# Mutating a nanobody against a putative zinc ribbon protein

The target is a putative zinc ribbon domain-containing protein from unclassified Bacteroidota, possibly just one domain of it.

Target sequence: MEKQICQSCGITLTEENKGLNADKSQNEEYCHYCFNYGEFTEPKMTLDLQIKKLSEMAISNFNLSEDEALTMAKKTLPKLKRWQH

Starting nanobody: QVQLVESVGGLVQPGDSLRLSCAASGPTFDVAAYAWFRQVPGKEREFVSHILFNGKTAYADSVEGRFTISRDSAKRTVYLQMNTLAPEDTAAYYCAAKDNVYQSPRRPANVDSWGQGTLVTVSS

Backbone model:
């Protein structure tokens, strides 16, 4: 199977981190942090809040400046399926 | 999915230079980081260098000043220029890619794509 990414947060999907559909089968579009048992874990999440969350992780894990992290998040997240409405 | 193929390594003498390349293919060249790791038999893979999507670089202390990571986006290629090689640099060298920033790119367990690895031997 080709590598897939979570269409909400952008992490690489693995057999261990896929979310579950309502029937408990594996979801192929979202990870378990974002989606479980057929529902988003944070149904009120907005693109702006996800951008803030991703920016914070980029600062923490990649030692990016705030401006670099925000620029990256604003380029990356709007392309994902969840946020294209 | 990014696929990575390293150039052939080699056998060199102490003090020599060697340049490794890693060709990236697949969907967009939009990874969060490319990195080089190396592995001596019996030890874990260790971080050598990374280059972030914005061009920012970092190096392990043991190679800083001697090794330089770079990329050529037009050729979809990442390079590791290794100068002043010493026997301690003998290892299998791996190109790596990290697709996102949710996990540190310096840990092997967090790497999303690996190359096949290439052996660099510095004679003693």
């Amino acid at each position: 199977m080709e590598k897939q990414i979570c269409q909400s947060c952008g992490i690489t999907l693995t057999e261990e981190n896929k979310g579950l559909n309502a029937d408990k089968s594996q979801n192929e579009e979202y990870c378990h942090y974002c989606f479980n048992y057929g529902e988003f874990t944070e149904p009120k999440m907005t693109l702006d809040l996800q951008i803030k969350k991703l920016s914070e992780m980029a600062i923490s894990n990649f030692n990016l400046s705030e401006d670099e992290a925000l620029t990256m998040a604003k380029k990356t997240l709007p392309k994902l399926k969840r946020w294209q409405h | 999915q990014v696929q990575l193929v390293e150039s052939v390594g080699g056998l060199v003498q102490p003090g020599d230079s060697l340049r490794l390349s890693c060709a990236a293919s697949g969907p967009t060249f939009d990874v969060a980081a490319y990195a080089w790791f190396r592995q001596v038999p019996g030890k874990e893979r260790e971080f050598v260098s990374h280059i972030l999507f914005n061009g920012k670089t970092a190096y392990a202390d043991s190679v800083e000043g001697r090794f330089t990571i770079s990329r050529d986006s037009a050729k979809r290629t990442v390079y590791l220029q290794m100068n002043t090689l010493a026997p301690e640099d003998t290892a299998a060298y791996y190109c790596a890619a990290k697709d996102n920033v949710y996990q540190s790119p310096r840990r092997p367990a967090n790497v999303d794509s690996w190359g096949q690895g290439t052996l660099v031997t510095v004679s003693s």

The site spans loops near the target's N-terminus and a largely helical stretch from L54 to L77. Numbering runs sequentially along each chain, without an antibody scheme, and residues are the nanobody's unless labelled as the target's.

All structures here are computed, so read every effect on binding as a prediction. Each variant is compared with the parent sequence, the best design so far.

## Y102F/N110L

Y102 and N110 lie in CDR3 and have no assignable contacts, because the starting nanobody has no reliable pose. Is predicted binding lost with Y102F/N110L?

Result: Yes, it declines, and the parent sequence stays. Both positions become less polar, but the pose remains uncertain, so contacts offer no explanation.

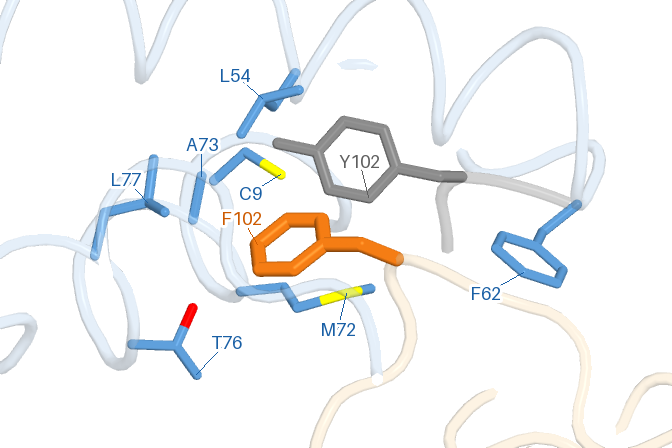
Y102F with target L54, F62 and M72; close-ups show old side chains gray, new ones orange and target residues blue. In every panel, a dashed line is a polar contact in that particular model; the text goes by what most predictions agree on, which may be fewer bonds.

## Y102F/D112E

D112, also in CDR3, likewise has no known partner. Which way does Y102F/D112E shift predicted affinity?

Result: Downward, so neither mutation is kept. Removing a hydroxyl and lengthening an acidic side chain still leaves the pose unresolved.

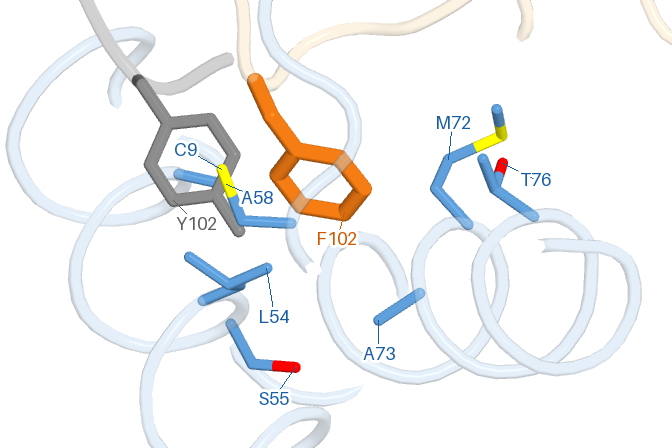
Y102F with target L54, A58 and M72.

## D99Y/Y102F/D112N

D99 is another CDR3 acid without defined contacts. Is there any binding benefit from D99Y/Y102F/D112N?

Result: Yes, a predicted benefit, and this becomes the parent sequence. A pose emerges: Y99 hydrogen-bonds to target E2 and rests against I5, while N112 bonds to target T12 and the K3 backbone. F102 nestles among target G10, L54, A58, A73 and T76, its backbone bonding to N61. Since Y102F has not sufficed before, removing two negative charges near target E2 may contribute.

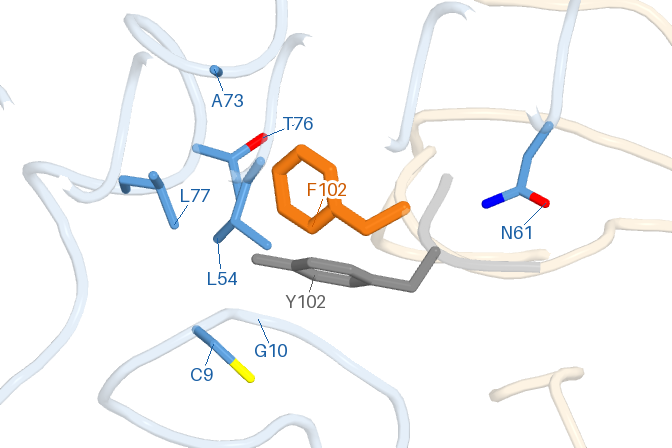
Y102F with target G10, L54, N61 and T76.

## Y99W/F102G

Y99 meets target E2 and I5, and F102 occupies the largely hydrophobic pocket around target L54. Is predicted binding lost with Y99W/F102G?

Result: Yes, it falls steeply, and the variant is dropped. No reliable pose remains. Glycine probably leaves the pocket empty, though the bulkier W99 may share the blame.

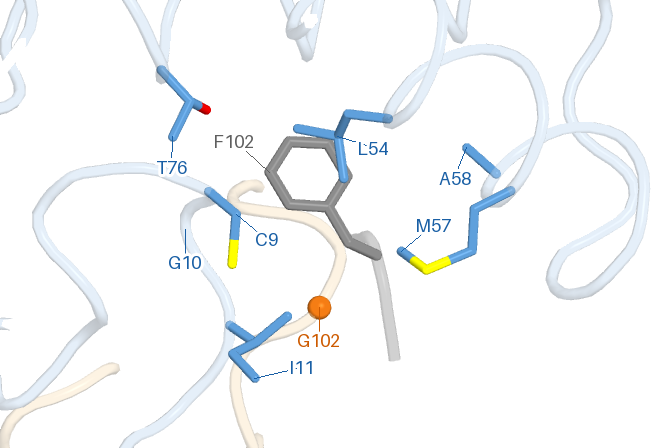
F102G with target G10, L54 and A58.

## A32R/F102Y/P105F/N112K

A32 in CDR1 touches target M72, P105 in CDR3 touches target F62, F102 fills the pocket, and N112 bonds to target K3 and T12. Which way does A32R/F102Y/P105F/N112K move expected affinity?

Result: Sharply downward; the parent sequence stands. The pose becomes uncertain. Charge beside target M72, a hydroxyl in the pocket and lysine beside target K3 are all plausible causes.

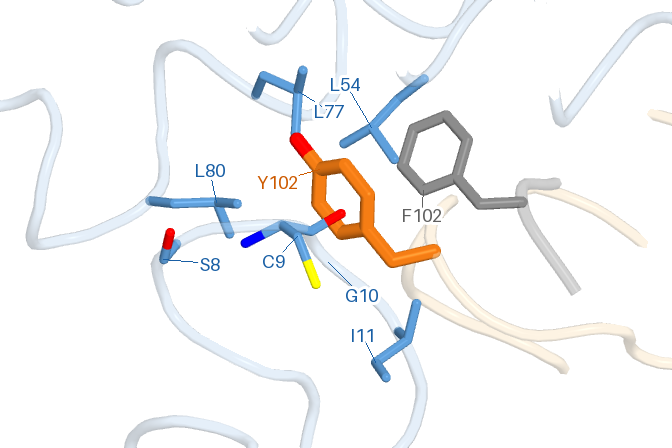
F102Y, laid onto the parent sequence's pose, with target G10, L54 and L77.

## F102I/Q103F

Next to F102 and its pocket, Q103 lies against target I11 and hydrogen-bonds to T12. Does F102I/Q103F bring any binding benefit?

Result: None. It is a large predicted liability and is discarded. The nanobody has no dependable placement, perhaps because isoleucine cannot mimic a flat ring and F103 has no hydrogen-bonding side chain.

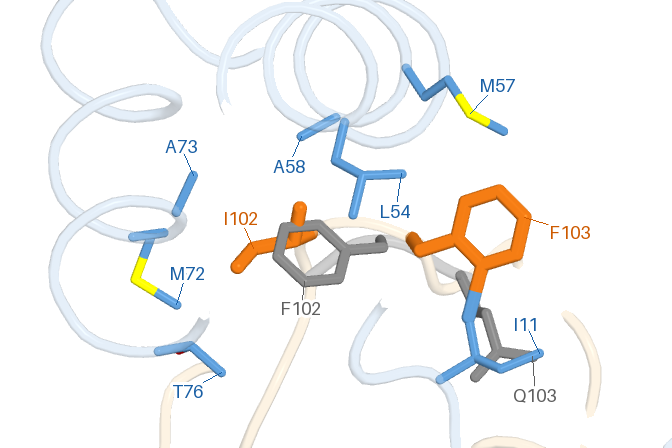
F102I/Q103F with target I11, L54 and M57.

## N54D/N100V

N54 in CDR2 hydrogen-bonds to target E68, and N100 in CDR3 to target T12 and the G10 backbone. Is modelled binding lost with N54D/N100V?

Result: Yes, it drops greatly, so both asparagines stay. The pose is no longer clear. Aspartate likely repels target E68, and valine lacks the amide that suits the target's loop.

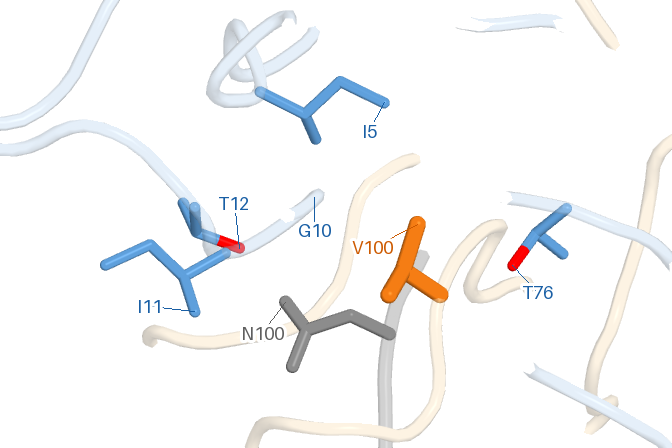
N100V with target G10, I11 and T12.

## F53Y/N54R/P108V/N110L

In CDR2, F53 touches target M72 and N54 bonds to target E68. In CDR3, P108 grazes target K3 and the N110 backbone bonds to target T12. Where does F53Y/N54R/P108V/N110L take predicted affinity?

Result: Far downward, and nothing is kept. Arginine might seem a good partner for target E68, but the pose is unresolved and no single cause can be identified.

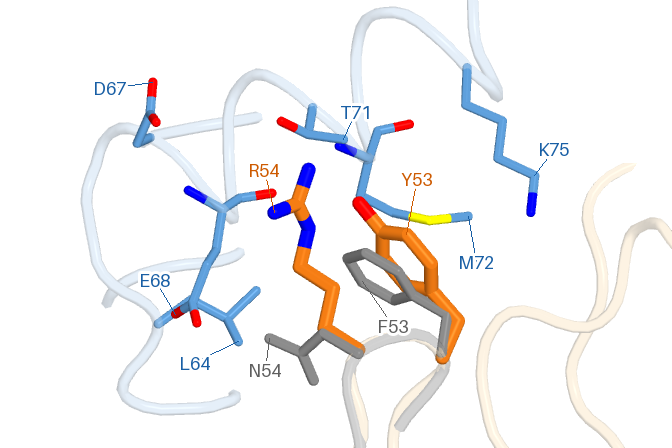
F53Y/N54R, laid onto the parent sequence's pose, with target L64, E68 and M72.

## F53W/N110L

F53 contacts only target M72, and N110 reaches target T12 through its backbone. Does F53W/N110L offer any binding benefit?

Result: Yes, a large predicted benefit, making this the parent sequence. W53 spreads across target L64, E68 and M72, while L110 preserves the backbone bond. The broader ring probably buries more surface, although neither mutation is tested alone.

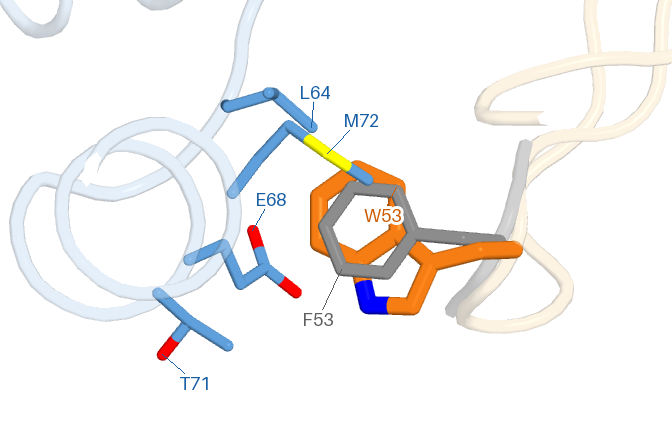
F53W with target L64, E68 and M72.

## F29T/L52P/K98S

F29 in CDR1 lies against target K75 and bonds to it through the backbone. L52 in CDR2 touches target F62 and L64, and K98 in CDR3 brushes target F62. Is predicted binding lost with F29T/L52P/K98S?

Result: Yes, it declines severely, and the parent sequence remains. No trustworthy pose survives. One possibility is that proline distorts CDR2 and displaces W53.

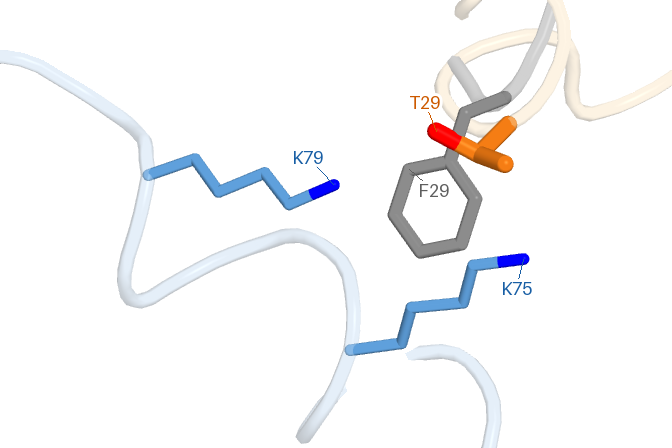
F29T with target K75 and K79.

## Y99N/F102L

Y99 lies along target E2 and I5, bonding to E2, and F102's pocket now includes target L77. Which way does Y99N/F102L shift expected affinity?

Result: Steeply downward, so both rings are retained. The pose is uncertain. Leucine is hydrophobic but may underfill the pocket, and asparagine offers target I5 little surface.

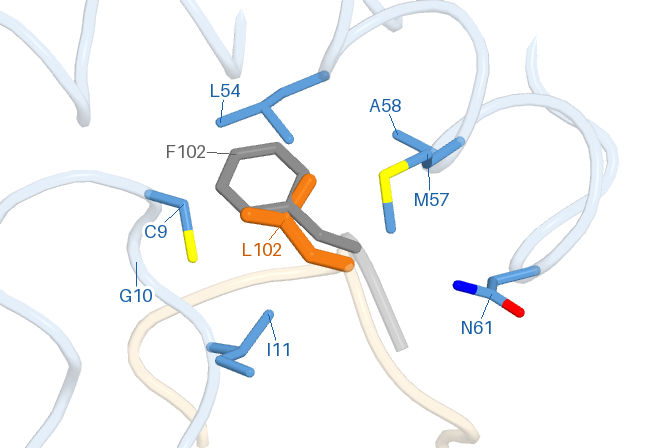
F102L with target G10, L54 and A58.

## N54S/V111I

N54 bonds to target E68, while V111 in CDR3 only skims target K3 and T12. Is any binding benefit expected from N54S/V111I?

Result: None. It is a major predicted liability and is rejected. The nanobody stays docked, but S54 merely grazes target E68 and I111 grazes target K3. New contacts, from W53 to target T71 and from K98 and Q103 to target T12, do not compensate. Serine is probably too short to keep the hydrogen bond.

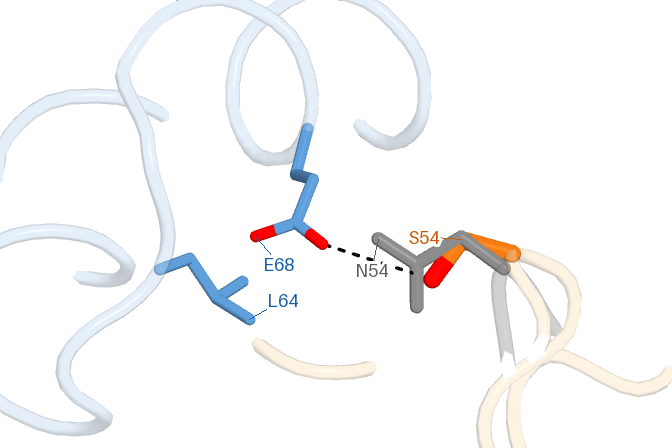
N54S with target L64 and E68.

## L52Y/N100Y/V101Q/A109T

L52 touches target F62 and L64. In CDR3, N100 bonds to target G10 and T12, V101 sits against target A58, F62 and M72, and the A109 backbone bonds to target K3. Is predicted binding lost with L52Y/N100Y/V101Q/A109T?

Result: Yes, heavily, and the parent sequence is unchanged. The placement becomes unreliable. Tyrosines may crowd the interface, and glutamine brings a polar group to a hydrophobic patch.

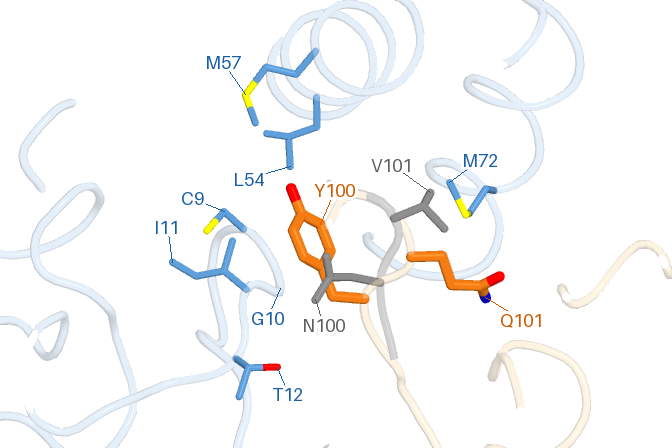
N100Y/V101Q with target G10, T12 and M72.

## K98R/S104Q

Both CDR3 residues are marginal, with K98 brushing target F62 and S104 brushing target N61. In which direction does K98R/S104Q move predicted affinity?

Result: Upward, and both mutations enter the parent sequence. The new side chains remain marginal. P105 gains target N61, while L52 loses target L64 and both V101 and F102 lose target A58. These contacts do not explain the improvement.

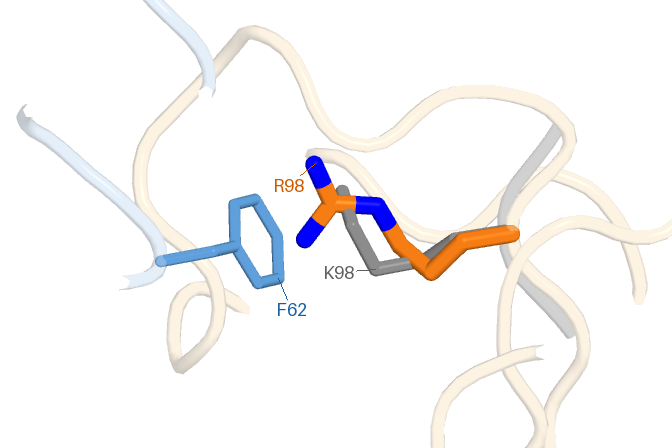
K98R with target F62.

## Y99Q/F102L

Y99 still meets target E2 and I5, and F102 still occupies the pocket. Is there any binding benefit from Y99Q/F102L?

Result: None. The predicted penalty is large, and the variant is set aside. Again the pose is unresolved. Leucine at 102 has now fared badly with two different partners at 99, but both also remove a ring, so the effects cannot be separated.

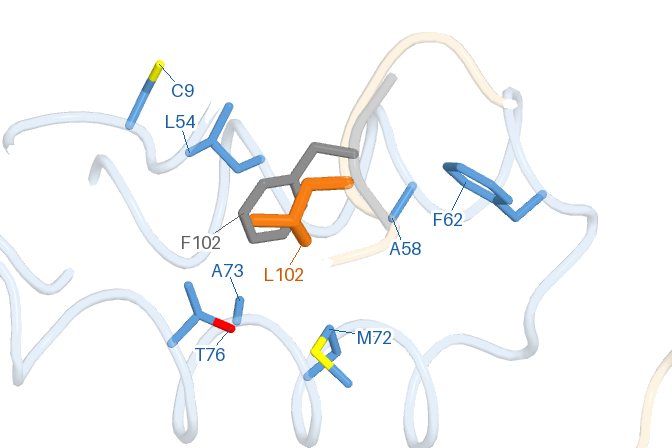
F102L with target L54, A73 and T76.

## F29I/L52R/L110F/N112Q

F29 contacts target K75, L52 touches target F62, and L110 and N112 both bond to target T12, with N112 also holding K3. Is modelled binding lost with F29I/L52R/L110F/N112Q?

Result: Yes, it falls sharply, and none is kept. There is no convincing pose. Arginine may suit the hydrophobic contact poorly, and glutamine may overshoot N112's partners.

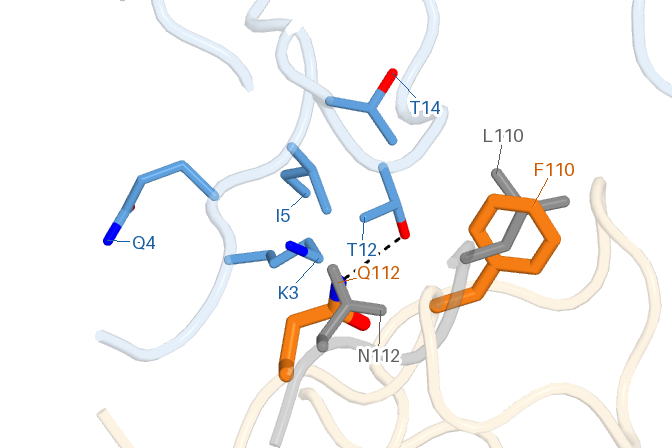
L110F/N112Q with target K3 and T12.

## F29D/A32L/Y99F/R106Y

F29 contacts target K75, A32 touches target M72, and Y99 meets target E2 and I5. R106 in CDR3 has no persistent partner. Which way does F29D/A32L/Y99F/R106Y shift expected affinity?

Result: Upward, giving a new parent sequence. L32 touches target M72, and F99 still lies against target E2 and I5 without the hydrogen bond. Neither D29 nor Y106 makes a lasting contact.

Elsewhere, F102 gains target M72, L110 settles against target T12, and the V2 backbone bonds to target E2. D30 loses its salt bridge to target K79, W53 loses target E68, and F102 loses target A73. Better hydrophobic coverage of target M72 may outweigh these losses, but no mutation is isolated.

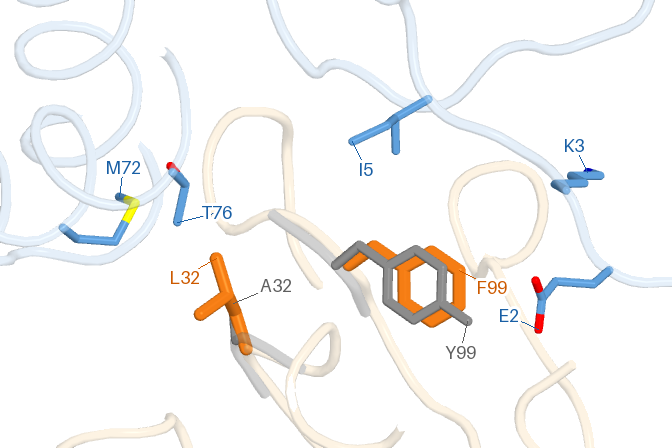
A32L/Y99F with target E2, I5 and M72.

## K56Y/F102V/Q103N

K56 in CDR2 bonds to the target N63 backbone, and Q103 touches target I11. F102 contacts target G10, L54, M57, M72 and L77. Does K56Y/F102V/Q103N bring any binding benefit?

Result: None. It is a large predicted liability, so the parent sequence stays. Y56 trades its bond for contacts with target L64 and E68, and N103 keeps target I11 and bonds to the T12 backbone. V102 keeps its backbone bond but, in the pocket, reaches only target L54 and M57. That underfilling is a likely cause.

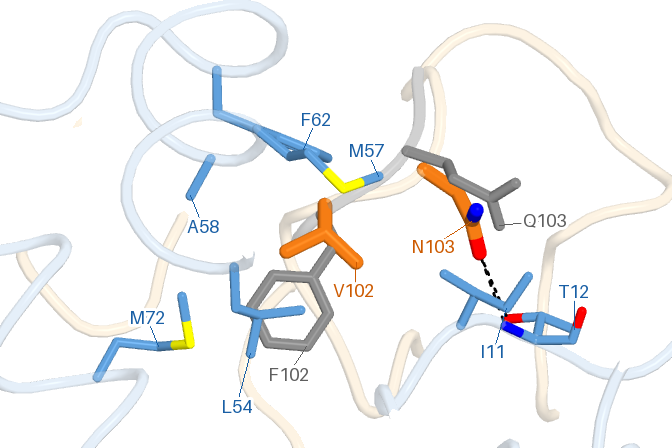
F102V/Q103N with target I11, T12, L54 and M57.

## V101L/Q104E/N112D

V101 touches target F62 and M72, Q104 grazes target N61, and N112 bonds to target K3 and T12. Is predicted binding lost with V101L/Q104E/N112D?

Result: Yes, it declines greatly, and the variant is rejected. L101 keeps its partners and E104 stays marginal, but D112 only skims target E2 and K3. Q1 and V2 lose target E2, and N100 loses its bond to target G10, despite added packing by W53 and F102. Aspartate cannot donate a hydrogen bond to a backbone carbonyl and may repel target E2, which would fit this loosening.

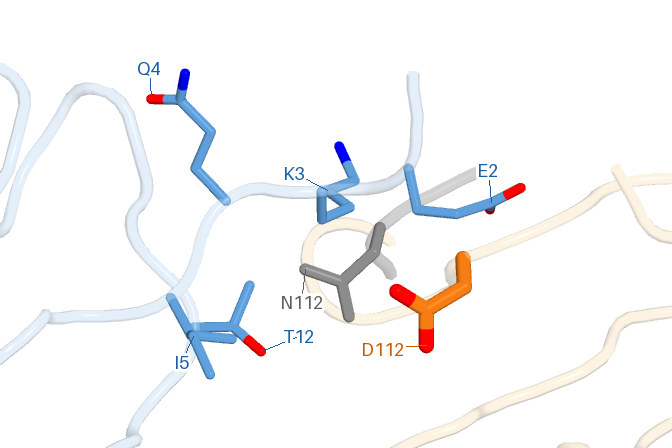
N112D with target E2, K3 and T12.

## What the predictions favor

The best design is the F29D/A32L/Y99F/R106Y variant, which also inherits F53W, K98R, Y102F, S104Q, N110L and D112N. It has a confidently modelled interface and is predicted to bind far better than the start.

Final nanobody: QVQLVESVGGLVQPGDSLRLSCAASGPTDDVLAYAWFRQVPGKEREFVSHILWNGKTAYADSVEGRFTISRDSAKRTVYLQMNTLAPEDTAAYYCAARFNVFQQPYRPALVNSWGQGTLVTVSS

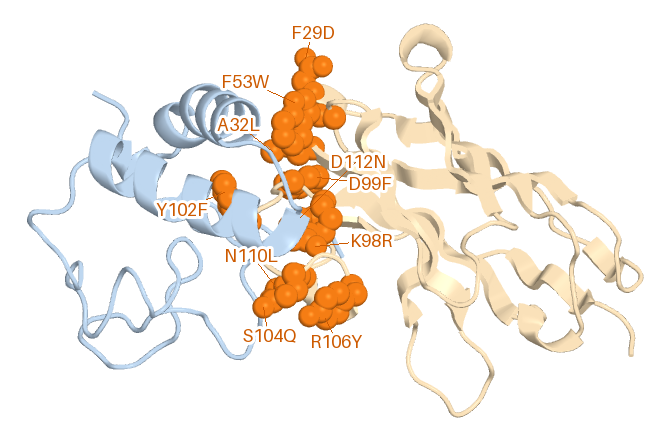
The final complex, with the target pale blue, the nanobody pale orange and side chains that differ from the start as orange spheres.

On the target's helical side, the predictions favor hydrophobic side chains: phenylalanine at 102 in the pocket by target L54, tryptophan at 53 over target L64 and M72, and aliphatic residues at 32, 52 and 101 against target M72 or F62. At the edge, N54 supplies a hydrogen bond to target E68.

On the target's N-terminal loops, they favor phenylalanine or tyrosine at 99 against target I5, and asparagines at 100 and 112 for bonding to target T12 and the nearby backbone. Positions 109 and 110 add bonds through their own backbones.

Because mutations always come in groups, individual preferences are inferred. The predictions argue against smaller or non-aromatic residues at 102, charged residues at 112, polar groups against the hydrophobic patch, and replacing the asparagines at 54, 100 and 112.